The starting design is an 82-residue minibinder that lays its second strand alongside a strand of its target, a dehydratase from Actinomycetes.

Starting binder: SNADYIVLTIRQRGNRIRIKYQYYDEDSEEGKKAKKLYEEAIKKGKKVTDAEELPLEPGLENYQRVVIRGKNLQIIIPKKKR

Target: MTDVHELAAALREHLGARGETATTEVERGALRSFARATGDPHPVHHGDVAPPTYVAALRAPLPDLPRPAEPFRSHLHTDDEIVLHQPIRAGDVLETVAELTDVFVKEGRVGPMLFTQVTFTTTRDGEPVSTVAWTEVEHA

Predicted structure:
């Protein structure tokens, strides 16, 4: 079994590591499907403007990071923290990058729990659009 | 062991949104509460199930896409059978 604290220490050496840039072209159909799925009763946003939570679907490859010797038996997504700087509209071309921004360990009932935070930063023409801090927990 | 319900708590303050994900087995106290709330939402026609439109993480195949409309919103997503 990998020592979770040793893995966390190795991961901390990679804080700030970034994956490759992903490009997303925002499709009007995708925005409309999102708005309908959420049951928006009065739709200022049923046209070309993305609802705020749409940014959680903007993904990019993770950087290459240290891995446990054995796969964890549990892996859960616990939190999103979203900051919006600009609205997103159909036809926008967005660039997203994933960055490892936090690593910590908490003791739980089943032993040490590894928490990792990956922050997805999205820009349009180099200008900030959003950040999504994605936190996951893993344990044996 | 396995989570039967995923409860999303969504809070918006200005341009900041926080989403917290909680996982409950059906036989736990929280799972029983989640089940009751889920069944009431279905009865009222509030639940829309389209988990493929927000693939946030492998294993969240049955979650409902959300739109932030107020300070706090809770969405309860039953997990797909394995």

All structures and effects on binding here are presumably fair guesses from computation, and none is measured.

Binder N15, I17, I19 and Y21 make backbone hydrogen bonds with target L84, I82, D80 and T78, respectively, pairing the chains as in a β-sheet. Binder Y23 and E57 meet target H77 at one end of this pairing, while binder loop residues L54 and L56 rest against target helix residues F34 and A56. Each step mutates the parent sequence, meaning the best design so far.

Carrying I17→L and L56→F, the binder is predicted to bind about as well as the parent sequence. On the pairing strand, L17 keeps the isoleucine's backbone bond and its contacts with target P52 and I82, and also reaches target L84. In the loop, F56 loses touch with target A56. The binder shifts and picks up packing elsewhere, so gains and losses may cancel. Neither mutation is kept.

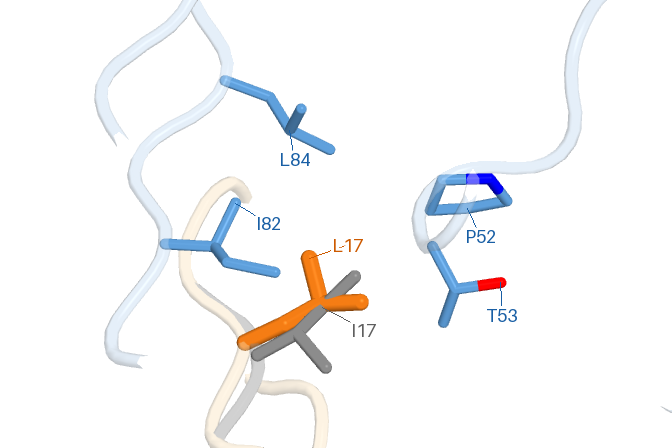
I17→L near target P52, T53, I82 and L84, with the old side chain in gray, the new one in orange and target residues in blue. Each close-up shows one of several predicted models, with close polar atoms joined by dashes; a bond that most other predictions lack is treated as absent in the text.

The R18→K variant is expected to leave this binder better able to bind the target. R18, on the pairing strand, forms a salt bridge with target E81, whereas lysine touches E81 without one. The pose shifts and binder E57 gains a hydrogen bond to target H77, so the benefit may come from how the whole binder sits. K18 joins the parent sequence.

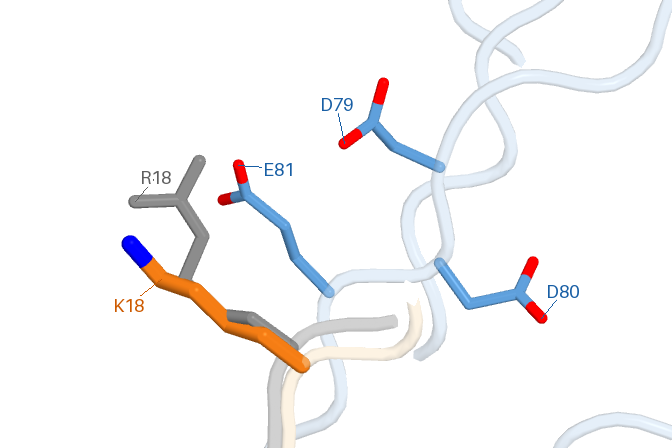
R18→K beside target D79, D80 and E81.

The model suggests that Y23→Q leaves affinity far lower than before. The tyrosine lies against target L76 and H77 and hydrogen-bonds to the H77 backbone, but glutamine retains only the L76 contact. As the binder moves, its E57 also lets go of target H77, and its L56 of target F34. The aromatic ring probably braces this end of the interface, and Y23 stays.

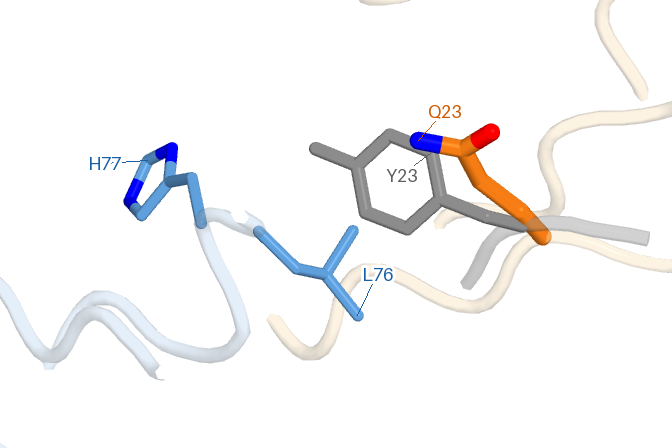
Y23→Q beside target L76 and H77.

Together, N15→F and L56→E render the binder much less potent in predicted binding. In the loop before the pairing strand, F15 preserves the backbone pairing and packing with target L84, but cannot make the asparagine's side-chain hydrogen bond. E56 gives up target F34 and A56, a nonpolar patch ill suited to a carboxylate. Either loss could be responsible, and both mutations are dropped.

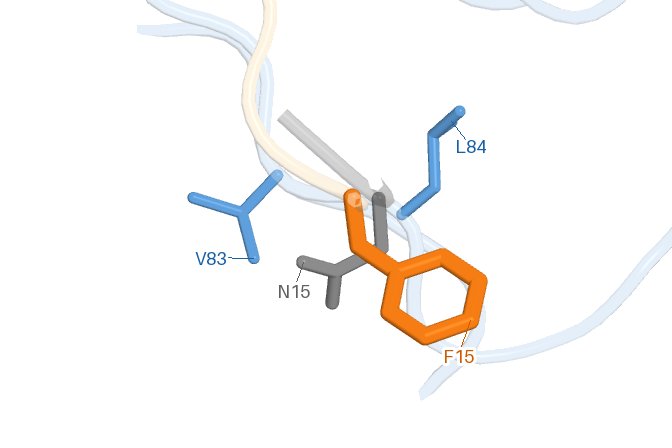
N15→F next to target V83 and L84.

Computed for R16→I with L56→V: weaker binding to the target. R16 rests on target V83, while isoleucine only grazes that stretch of strand. Valine, shorter than leucine, no longer holds target F34 and A56. The pose shifts too, taking binder I17 off target P52 and L84. The two effects cannot be separated, and the parent sequence stands.

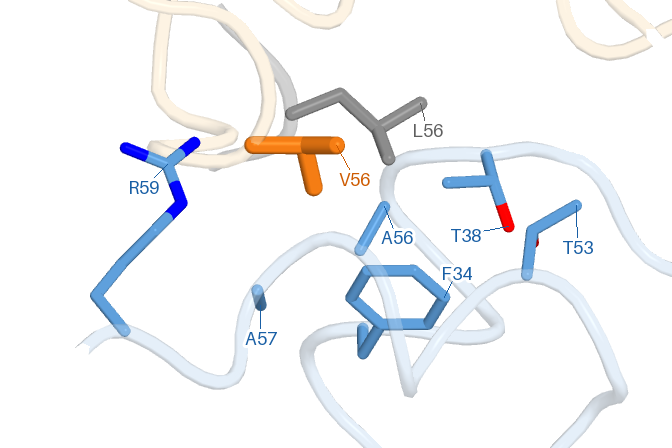
L56→V among target F34, T38, A56 and their neighbors.

The pair R65→V and R69→F is predicted to be detrimental to binding relative to the parent sequence. Both sit on the binder's third strand. V65 loses the arginine's hydrogen bond to the backbone of target A37, while F69 finds target D40, P52 and T53, where R69 had no stable partner. The added packing apparently fails to offset the pair's costs, and neither is kept.

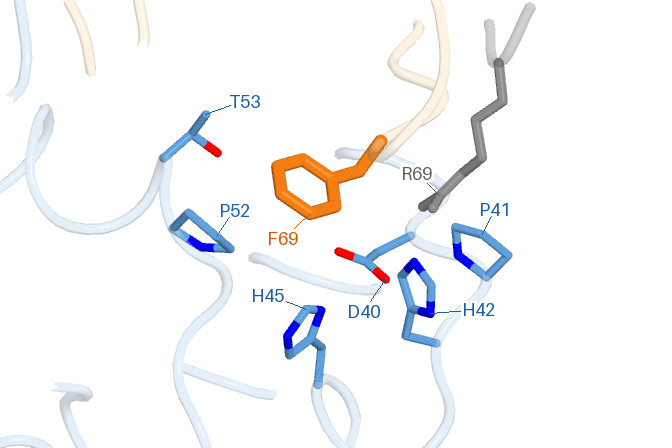
R69→F near target D40, P52 and T53, with the old binder laid onto the new pose.

Carrying R13→K and R65→Y, the binder is predicted to bind better than the parent sequence. Position 13, on the first strand, has no lasting target contact with either residue. Y65 keeps the hydrogen bond to the backbone of target A37 and adds packing against that residue, while binder L56 and V67 settle against target T38. Tyrosine's combination of ring and hydrogen bond is a plausible cause, though it is not tested alone. Both mutations are carried forward.

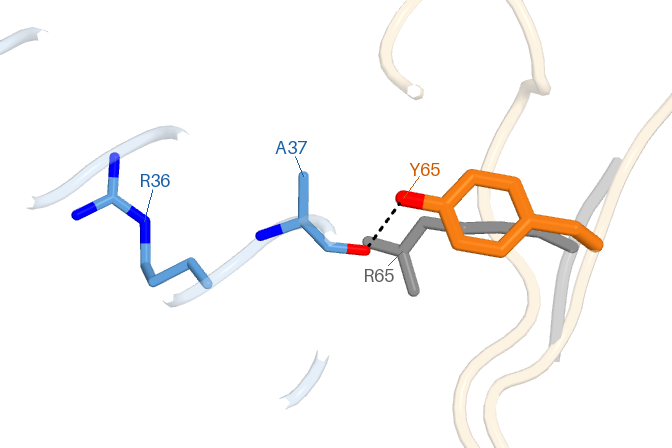
R65→Y beside target R36 and A37.

The Y21→K variant is expected to leave this binder far less able to bind the target. Y21 spreads across the target strand from H77 to D80 and hydrogen-bonds to D80. Lysine keeps the backbone bond and packing with target T78 and forms a salt bridge with D80, but covers less of the strand and brings its positive charge near target R59. Lost packing and repulsion likely outweigh the bridge, so Y21 remains.

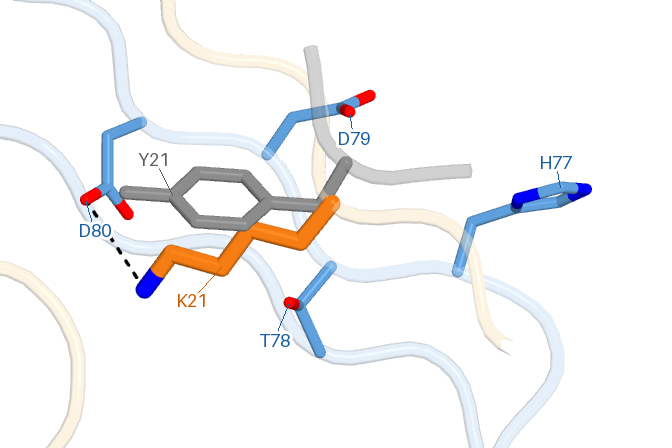
Y21→K along target H77, T78, D79 and D80.

The model suggests that Y21→E leaves affinity much lower than before. The variant cannot be placed on the target with confidence, so its contacts are unknown. Glutamate removes the ring and might be repelled by target D79 and D80. With either charge faring badly here, the tyrosine's broad surface seems to matter, and it is retained.

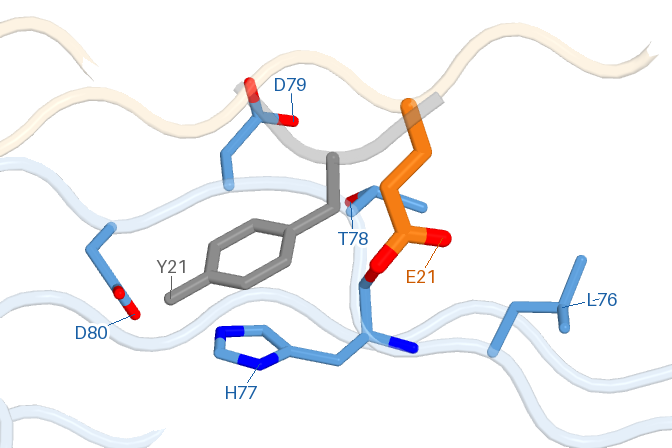
Y21→E laid onto the earlier design's pose, near target L76 through D80.

Together, Y23→S and E53→D render the binder less potent in predicted binding. The small serine only brushes target L76 and loses the tyrosine's hold on target H77. Binder loop position 53 skims target A37 with either acid. Binder P55 gains a backbone hydrogen bond to target R59, but the missing ring probably dominates, in line with Y23→Q. The parent sequence is unchanged.

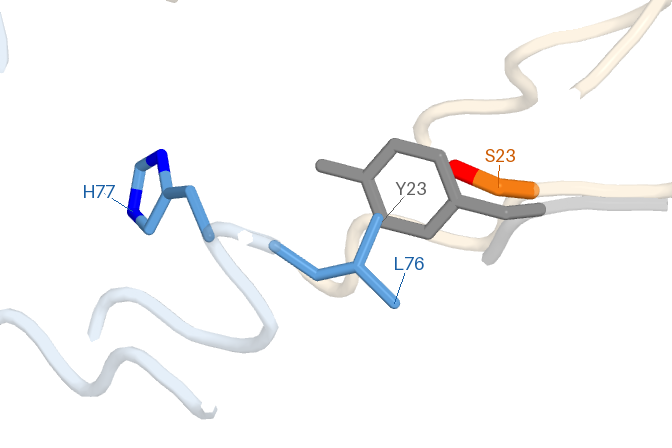
Y23→S beside target L76 and H77.

Computed for Q12→V: much weaker binding to the target. Q12 reaches from the first strand to target P52, and the short, branched valine does not. Binder I17 also loses target L84, and binder R69 loses target P41, despite new contacts at binder P55 and P58. Glutamine's reach may support the packing around it, and Q12 stays.

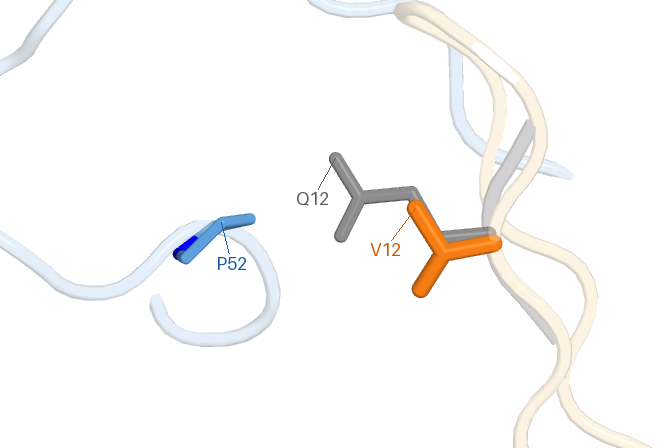
Q12→V near target P52.

E57→F is predicted to be strongly detrimental to binding relative to the parent sequence. Phenylalanine still touches target H77 from the binder's loop, but cannot replace the glutamate's hydrogen bond. The binder shifts, and its Y65 comes away from target A37. This suggests that the histidine needs a polar partner here, and E57 is kept.

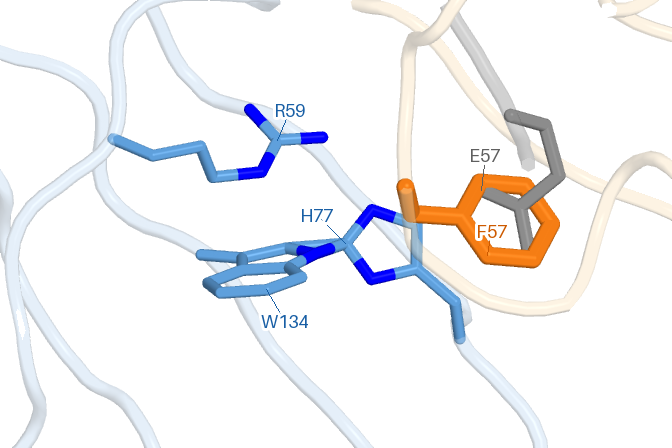
E57→F among target R59, H77 and W134.

Carrying I19→A, the binder is predicted to bind far worse than the parent sequence. The backbone bond to target D80 survives, but the packing against it goes, and binder Y21 loses its packing with target D79 and D80. Isoleucine's bulk appears to support the nearby tyrosine, and alanine is also less inclined to form a strand. I19 remains.

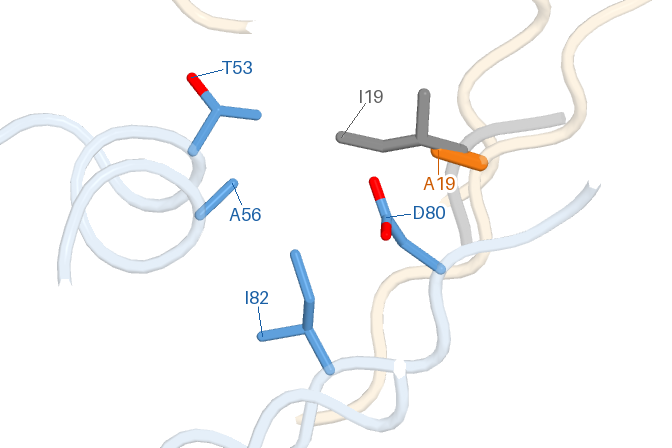
I19→A among target T53, A56, D80 and I82.

The R16→E variant is expected to leave this binder much less able to bind the target. Arginine lies against target V83, whereas the variant has no reliable placement from which to read contacts. Reversing the charge beside a target strand bearing D79, D80 and E81 may be unfavorable, but that is conjecture. The mutation is discarded.

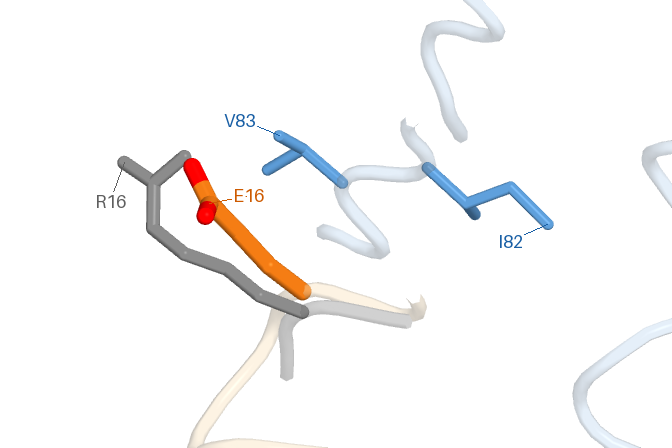
R16→E laid onto the earlier design's pose, near target I82 and V83.

The model suggests that Q12→R with Q64→K leaves affinity lower than before. R12 still reaches target P52, and position 64, on the third strand, has no persistent target contact either way. Binder L56 slips off target T38, but the contacts offer little explanation. Neither mutation is adopted.

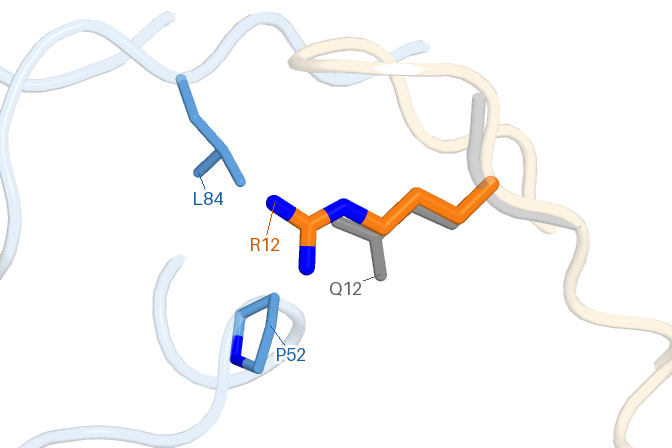
Q12→R near target P52 and L84.

P78→V renders the binder more potent in predicted binding. Neither residue engages the target steadily from this spot on the fourth strand. Elsewhere, binder R69 and Q74 gain hydrogen bonds to the backbone of target T38, and R69 meets target G39, although binder L56 leaves T38. Valine suits a strand better than proline, which lacks a backbone NH, so the effect may pass through the binder's own fold. V78 is kept.

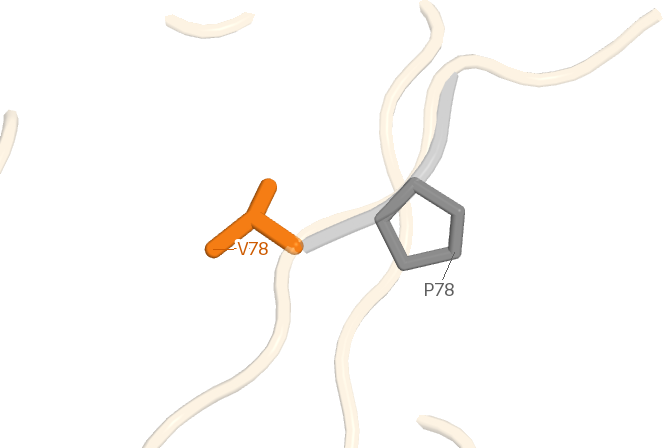
P78→V with the old binder laid onto the new pose and no target residue close enough to draw.

The best design combines R13→K, R18→K, R65→Y and P78→V. It is predicted to bind far better than the starting design, with a confidently modelled interface.

Final binder: SNADYIVLTIRQKGNRIKIKYQYYDEDSEEGKKAKKLYEEAIKKGKKVTDAEELPLEPGLENYQYVVIRGKNLQIIIVKKKR

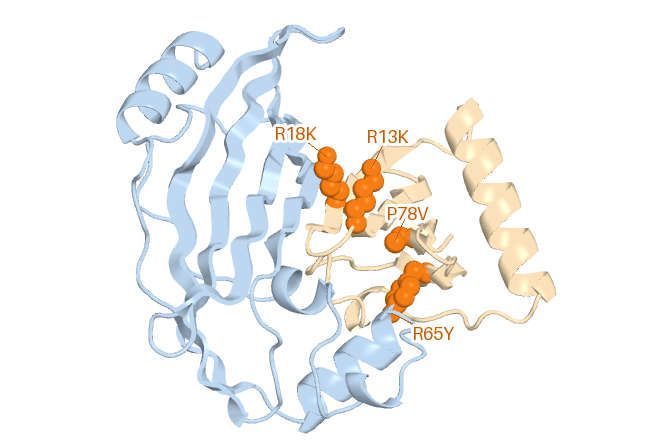
The final complex, with the target in pale blue, the binder in pale orange and side chains that differ from the start as orange spheres.

The predictions favor a binder that pairs with target T78 through L84 and covers that strand with substantial side chains: a branched hydrophobic residue at 17, isoleucine at 19, and tyrosines at 21 and 23 that both pack and hydrogen-bond. Around this core they favor Q12 reaching target P52, R16 over target V83 and E57 bonding to target H77, with lysine preferred to arginine at 18. Paired mutations give more tentative support to N15 at target L84, L56 at target F34 and Y65 at target A37. Away from the interface, strand-forming valine is preferred to proline at binder position 78. The changes to avoid, by these predictions, are shrinking the side chain at 12, 19 or 23, placing either charge at 21 or an acid at 16, and trading the hydrogen bond at 57 for nonpolar bulk.